# Designing a minibinder against a bacterial DUF3703 domain-containing protein

Target sequence: MRMELQKAIDQAFAQALLELQARRASEALVWLERAHILSQRRPLLHARSHWLMLRAGWQLGDGREVLGQMPRMVAALLFSRLWVPSGNTGRARVSALRPMPISEELRRLLE

Starting binder sequence: SREKFMFLVGKIIEATIGHLARVASIIKNGKDEDKTLEQLHQALVDYYEKAEEIDDLADELLQ

Modelled complex:
């Protein structure tokens, strides 16, 4: 993996964890969407992004987010190497199959 | 409510168990790589569609 991409992934997760620790779940989700987009092809990191989104949903009292993240974690562990929709944010209210536009910044990190 | 939330968790668990069983069956019985991959892809699509149905039900039940 490219060092620049790995650093961006690590930073997004680190910021998300800081926001969760501070009880700022909405801000954590912004960082987790970034982490998800960058790590979709890495089964363990992809599943970790969904686990942390589940935790953010729990802090918000958002049952749909919590429930929707459970099947996404399972699919991430099984299929991240096979089929991922490019640019998908990973949020429960977004179809798990929907490809989404990727910002120029993130595109350059992904190639 | 708590009862409605736990009901939905149960629906997700049931769907997940069924999905895993289906994936295992496809792999065990697979003889043609391209056909096996097609079947696995359809299983993933079907699982996500079921998950979306449960999510939509959550919007109705949990407000």
């Amino acid at each position: 993996m490219r060092m620049e991409l790995q650093k961006a992934i690590d930073q997004a997760f680190a910021q998300a964890l800081l926001e969760l620790q501070a009880r700022r779940a909405s801000e954590a989700l912004v960082w987790l969407e970034r982490a998800h987009i960058l790590s979709q092809r890495r089964p363990l990191l992809h599943a970790r992004s969904h686990w942390l989104m589940l935790r953010a949903g729990w802090q918000l009292g958002d049952g749909r987010e919590v429930l929707g993240q459970m099947p996404r974690m399972v699919a991430a562990l099984l299929f991240s190497r096979l089929w991922v929709p490019s640019g998908n944010t990973g949020r429960a209210r977004v179809s798990a199959l929907r490809p989404m536009p990727i910002s120029e910044e993130l595109r350059r990190l992904l190639e | 409510s708590r009862e409605k939330f736990m009901f939905l968790v149960g629906k997700i668990i049931e769907a997940t168990i069924g999905h895993l069983a289906r994936v295992a069956s496809i792999i065990k019985n697979g003889k043609d790589e391209d056909k096996t991959l097609e079947q696995l892809h359809q299983a993933l699509v079907d699982y996500y569609e079921k998950a979306e149905e449960i999510d939509d039900l959550a919007d109705e039940l949990l407000q």

All structures and binding outcomes here are computed predictions, not laboratory measurements.

## Trial 1

What does Phe5→Ile, in the binder's first helix, do to the starting design?

Prediction: The change is predicted to be deleterious. Phe5 rests against the target's Val66 and Leu67, whereas the isoleucine variant cannot be placed reliably. A smaller, branched side chain may cover this greasy patch less well. The starting design remains the running best.

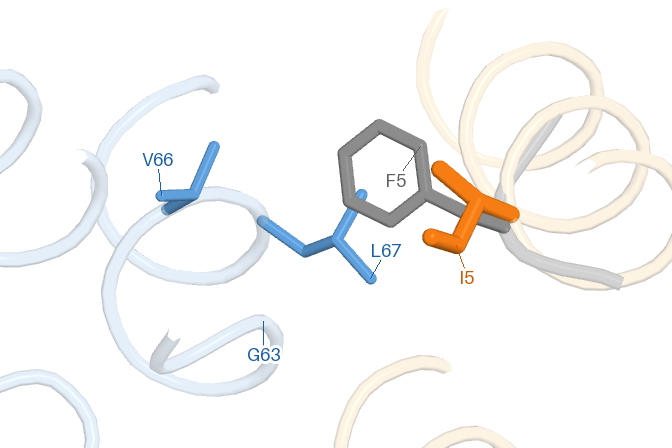
Phe5→Ile near the target's Gly63, Val66 and Leu67, with the old side chain gray, the new one orange and target residues blue. Dashes in these pictures mark polar contacts in a single prediction; a bond that most other predictions lack is treated as absent in the text.

## Trial 2

How does the binder fare with Leu37→Gly and Tyr47→Lys in its second helix?

Prediction: The pair is predicted to be deleterious and is dropped. Leu37 only grazes the target's Trp83, while Tyr47 lies against its Pro71 and Val74. The variant's position is uncertain. Glycine could loosen the helix, or lysine could put charge against nonpolar surface.

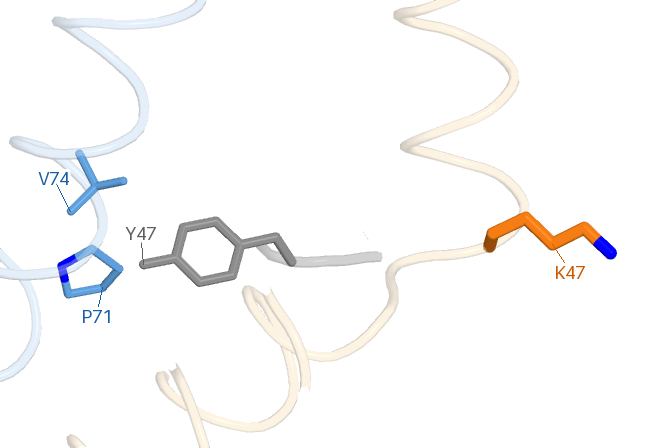
Tyr47→Lys by the target's Pro71 and Val74, with the variant overlaid on the earlier pose.

## Trial 3

What follows from His19→Phe in the first helix?

Prediction: This change is predicted to be strongly beneficial and becomes part of the running best. His19 touches the target's Phe79, and phenylalanine reaches Val74 as well. The binder's Ile12 and Leu37 also settle against the target's Pro71 and Trp83, respectively. A nonpolar ring probably suits this hydrophobic surface better than histidine, whose nitrogens need hydrogen-bonding partners.

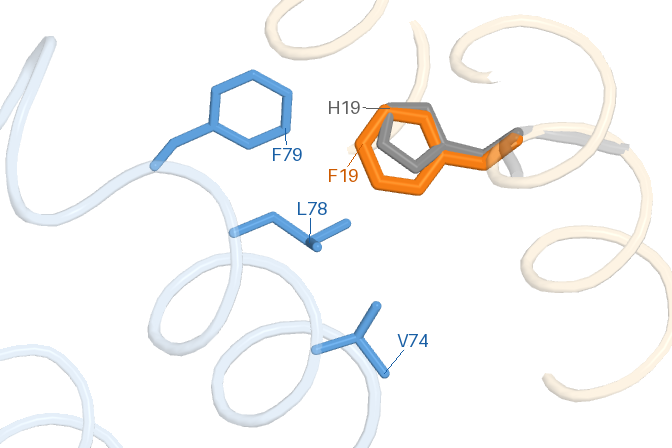
His19→Phe beside the target's Val74, Leu78 and Phe79.

## Trial 4

What happens with Phe5→His in the first helix and Ala51→Pro in the second?

Prediction: Together they are predicted to be strongly deleterious, so neither is kept. Phe5 touches the target's Trp58, Val66 and Leu67, but histidine finds no lasting partner. Proline retains alanine's contact with the target's Pro71 and adds Leu67 and Gly68, while the binder's Phe19 loses the target's Val74. Lost hydrophobic contact and proline's tendency to distort helices are both plausible causes.

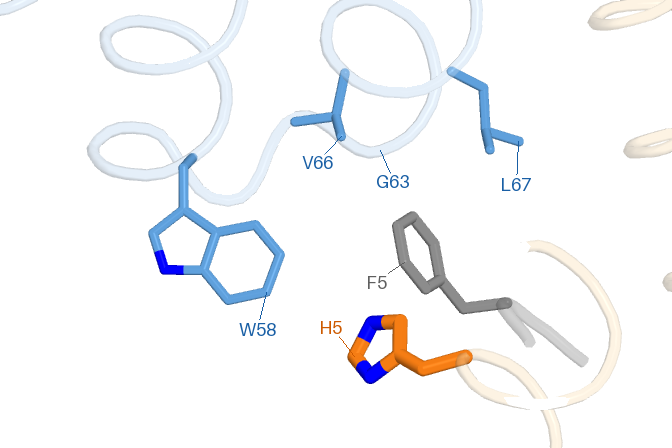
Phe5→His near the target's Trp58, Gly63, Val66 and Leu67.

## Trial 5

What is the effect of Ile12→Gln in the first helix with Tyr47→Phe in the second?

Prediction: The combination is predicted to be deleterious, and the running best stands. Ile12 meets the target's Leu67, Met70 and Pro71. Glutamine keeps Pro71 and hydrogen-bonds to the Leu67 backbone, but gives up Met70. Either ring at binder position 47 touches the target's Pro71. This trial alone cannot assign the cost to one change.

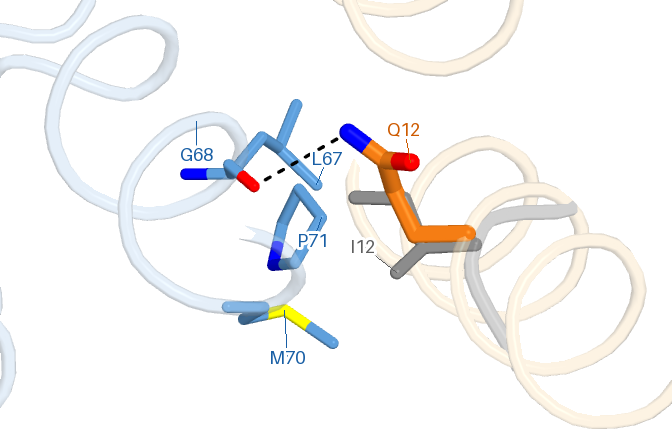
Ile12→Gln among the target's Leu67, Gly68, Met70 and Pro71.

## Trial 6

How does Glu60→Arg, near the end of the second helix, affect the design?

Prediction: It is predicted to be deleterious and is set aside. Neither side chain makes lasting contact with the target, though the binder's Asp55 loses a hydrogen bond to the backbone of the target's Gly68. Reversing a charge might weaken attraction to the target's arginines, but the contacts offer no clear explanation.

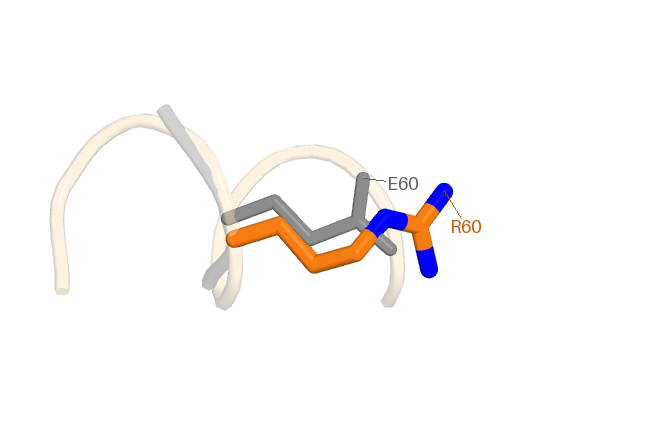
Glu60→Arg, with no target residue close enough to be drawn.

## Trial 7

What does Tyr47→Phe do on its own?

Prediction: A strongly deleterious effect is predicted, so tyrosine stays. The ring still touches the target's Pro71, but the binder's Ile12 loses the target's Leu67, and its Phe19 loses Val74. Only a hydroxyl is removed. It may help seat the helices, although no contact shows how.

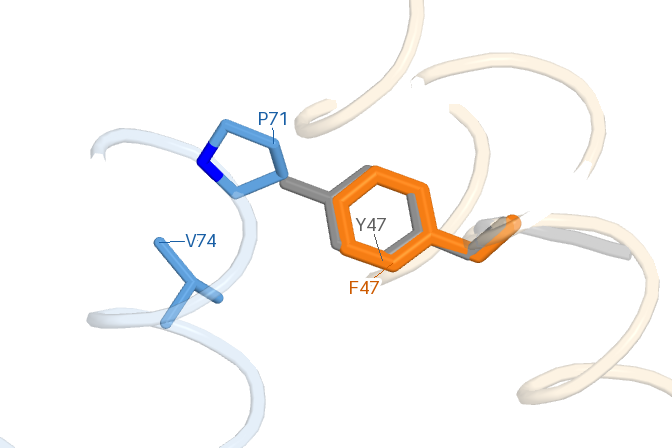
Tyr47→Phe beside the target's Pro71 and Val74.

## Trial 8

How do Leu40→Tyr, Tyr47→Gln and Asp59→Glu, all in the second helix, perform together?

Prediction: The set is predicted to be strongly deleterious and is discarded. In the running best, Leu40 touches the target's Trp83, Tyr47 meets its Pro71, and Asp59 forms a salt bridge with its Arg64. No dependable arrangement emerges for the variant. Losing Tyr47 is a reasonable suspect given Trial 7, but the other changes may contribute.

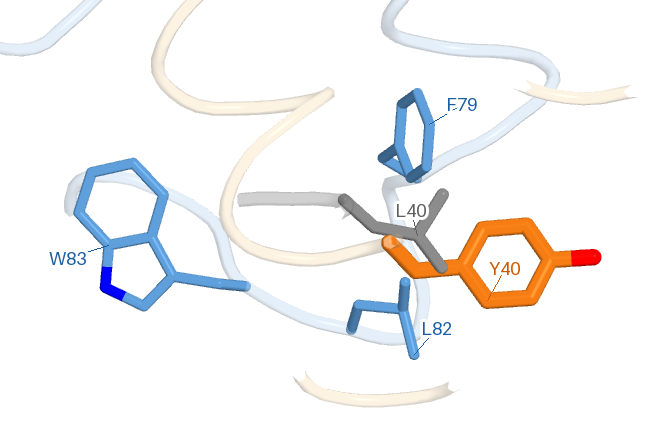
Leu40→Tyr near the target's Phe79, Leu82 and Trp83.

## Trial 9

What comes of Phe5→Val and Thr16→Glu in the first helix, plus Val45→Tyr in the second?

Prediction: These changes are predicted to be strongly deleterious, and none carries forward. On the target, Phe5 covers Trp58, Val66 and Leu67, Thr16 touches Val74, and Val45 touches Leu97. The variant's placement is unresolved, so a shrunken anchor, a buried charge and crowding by tyrosine all remain possible causes.

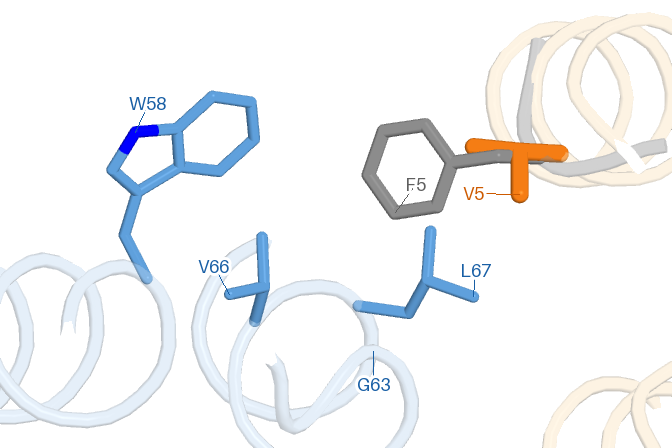
Phe5→Val near the target's Trp58, Gly63, Val66 and Leu67.

## Trial 10

What do His41→Lys, Tyr48→Phe and Ala51→Ser do along the second helix?

Prediction: The trio is predicted to be strongly beneficial, giving a new running best. Lysine preserves histidine's contact with the target's Trp83, and serine preserves alanine's with Pro71. Phenylalanine retains the target's Ala75, Ala96 and Leu97 and adds Arg72. This mostly nonpolar site may prefer a ring without a hydroxyl, but no change is tested alone. The binder's Asp55 loses the same hydrogen bond as in Trial 6, suggesting that it is dispensable.

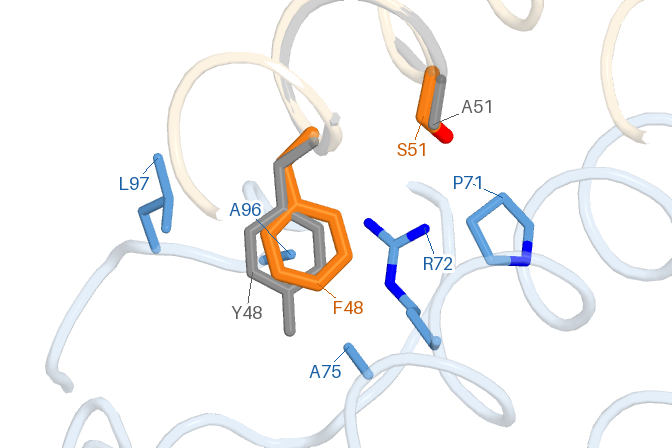
Tyr48→Phe and Ala51→Ser with the target's Pro71, Arg72, Ala75, Ala96 and Leu97.

## Trial 11

What results from Leu20→Val in the first helix with Leu37→Tyr and Leu62→Phe in the second?

Prediction: This set is predicted to be strongly deleterious and is not retained. Binder positions 20 and 37 only brush the target before and after, near its Leu78 and Trp83. Leu62 touches the target's Gly63, a contact phenylalanine does not sustain, and the binder's Ile12 loses the target's Pro71. These modest shifts do not readily explain so large an effect.

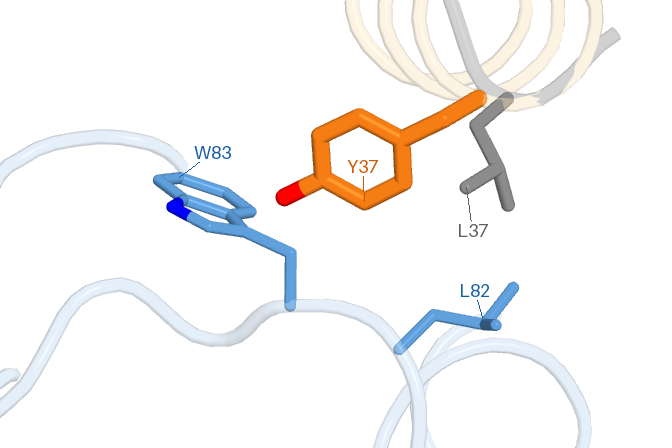
Leu37→Tyr beside the target's Leu82 and Trp83.

## Trial 12

How does the second helix respond to Lys41→Trp and Tyr47→Ser?

Prediction: The pair is predicted to be strongly deleterious, leaving the running best unchanged. The binder adopts a different pose. Where Lys41 touches the target's Trp83, tryptophan instead meets its Ala47, Arg48 and Trp51. Serine loses tyrosine's contact with the target's Pro71 and finds no replacement. Removing one ring and adding another elsewhere may favor the relocation.

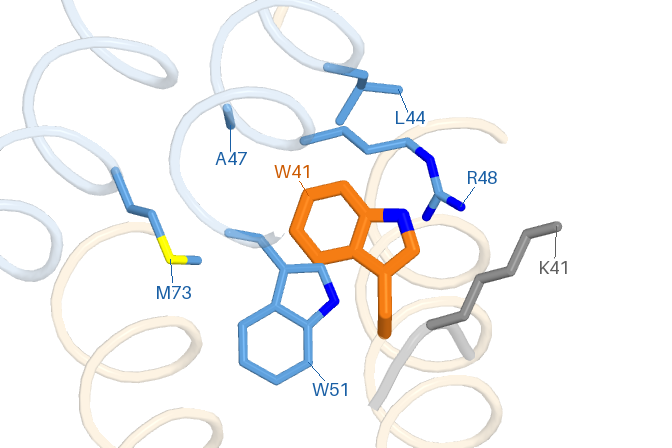
Lys41→Trp with the target's Leu44, Ala47, Arg48, Trp51 and Met73, the old binder overlaid on the new pose.

## Trial 13

What about Phe5→Trp in the first helix, with Leu37→Val and Leu40→Ile in the second?

Prediction: A strongly deleterious result is predicted, and all three are dropped. Beforehand, Phe5 lies against the target's Trp58, Val66 and Leu67, Leu37 skims its Leu82 and Trp83, and Leu40 touches its Phe79. The variant has no trustworthy placement. Tryptophan may be too bulky, and valine and isoleucine generally favor helices less than leucine does.

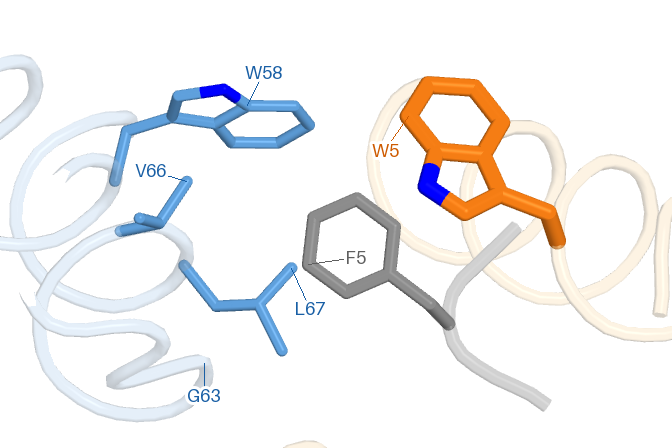
Phe5→Trp near the target's Trp58, Gly63, Val66 and Leu67, with the variant overlaid on the earlier pose.

## Trial 14

What does Ile12→Gln do by itself?

Prediction: The change is predicted to be roughly neutral, and isoleucine stays. Glutamine keeps the target's Met70 and Pro71 but loses Leu67, which the binder's Val9 now touches, perhaps compensating. This points toward Tyr47→Phe as the liability in Trial 5, although the running best has since changed.

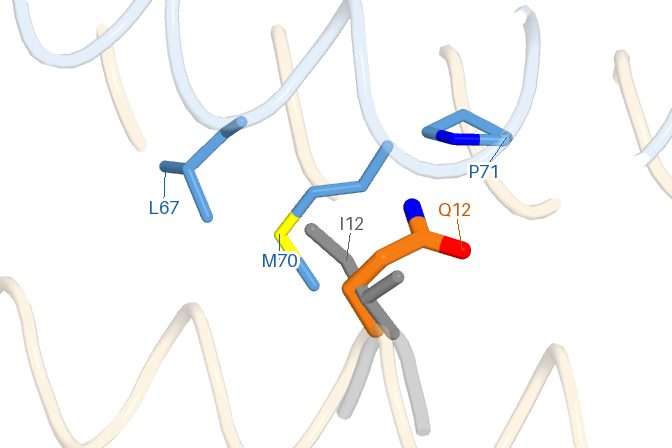
Ile12→Gln with the target's Leu67, Met70 and Pro71.

## Trial 15

How does Val23→Leu, in the first helix, compare with the running best?

Prediction: It is predicted to be about neutral and is not adopted. Both side chains touch the target's Phe79. Leucine's extra carbon finds no new partner, so either hydrophobic residue seems adequate here.

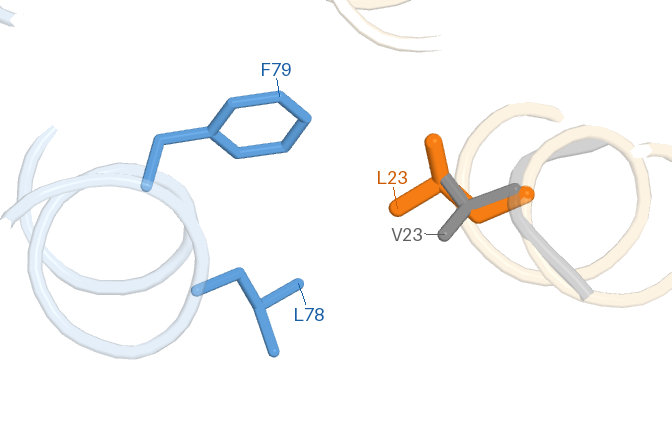
Val23→Leu beside the target's Leu78 and Phe79.

## Trial 16

What happens when Ile12→Met in the first helix accompanies Asp55→Leu in the second?

Prediction: The pair is predicted to be beneficial, and both changes enter the running best. Methionine keeps isoleucine's contacts with the target's Leu67, Met70 and Pro71. Asp55 rests against the target's Arg64, whereas leucine also reaches Leu67 and Gly68 and makes a backbone hydrogen bond with Arg64. The binder's Glu52 gains a salt bridge to that arginine, though its Val23 loses the target's Phe79. Wider nonpolar coverage may explain the gain, but neither change is isolated.

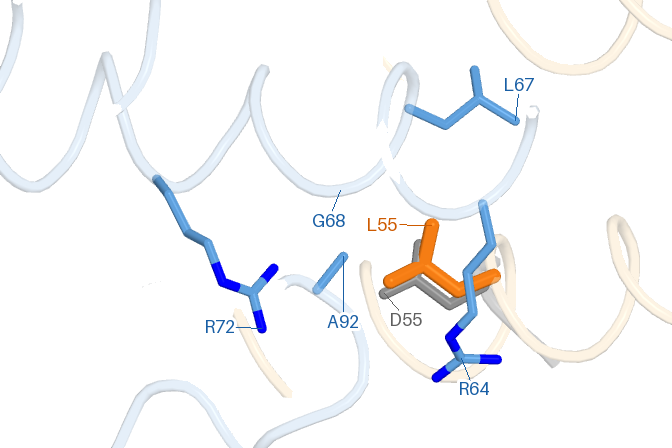
Asp55→Leu with the target's Arg64, Leu67, Gly68, Arg72 and Ala92.

## Trial 17

What is the effect of Asp59→Tyr, late in the second helix?

Prediction: This change is predicted to be deleterious, so aspartate remains. Asp59 forms a salt bridge with the target's Arg64, while tyrosine makes no persistent contact. The binder's Asp56 also loses its bridge to Arg64. A new bridge from the binder's Glu52 to the target's Arg72 apparently does not make up for these losses.

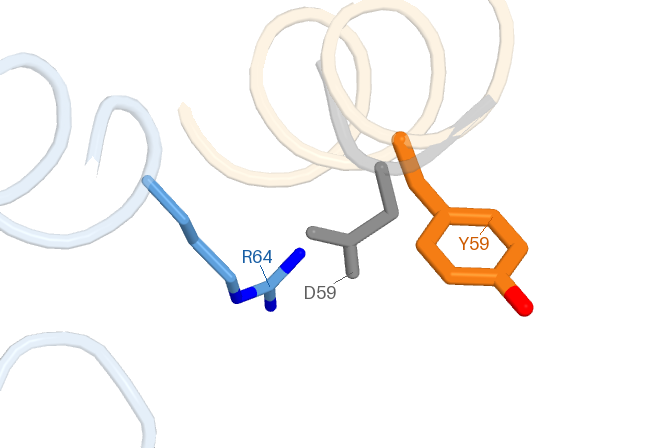
Asp59→Tyr near the target's Arg64.

## The overall best design

The design from Trial 16 is the overall best, carrying Ile12→Met, His19→Phe, His41→Lys, Tyr48→Phe, Ala51→Ser and Asp55→Leu. It is predicted to bind far better than the starting design, with a confidently modelled interface.

Final binder sequence: SREKFMFLVGKMIEATIGFLARVASIIKNGKDEDKTLEQLKQALVDYFEKSEEILDLADELLQ

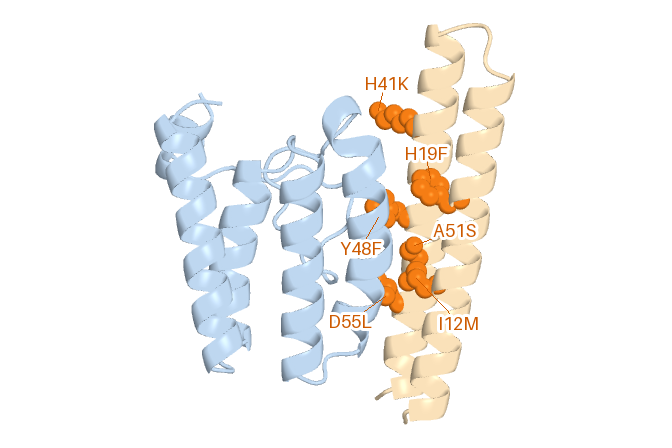
The final complex, with the target pale blue, the binder pale orange and side chains that differ from the start as orange spheres.

## What this target wants from a binder

The predictions favor hydrophobic coverage of the target's helical surface from Val66 to Phe79. In the binder's first helix, that means Phe5 against the target's Trp58, Val66 and Leu67, and Phe19 against its Val74 and Phe79. His19→Phe is the only predicted gain traced to a single change. Binder position 12 is more forgiving, accommodating isoleucine, methionine or glutamine, and position 23 accepts valine or leucine.

In the second helix, the predictions favor Tyr47, hydroxyl included, over the target's Pro71 and Val74. Phe48 near the target's Ala75 and Leu97, Lys41 by its Trp83, small Ser51 by its Pro71 and Leu55 by its Leu67 are supported only as parts of combinations. The binder's acidic Glu52, Asp56 and Asp59 complement the target's Arg64.

The predictions argue against replacing the binder's Phe5 or Tyr47, since every variant that does so fares worse, albeit usually with other changes present. They also disfavor trading its Asp59 for tyrosine or reversing the charge of its Glu60.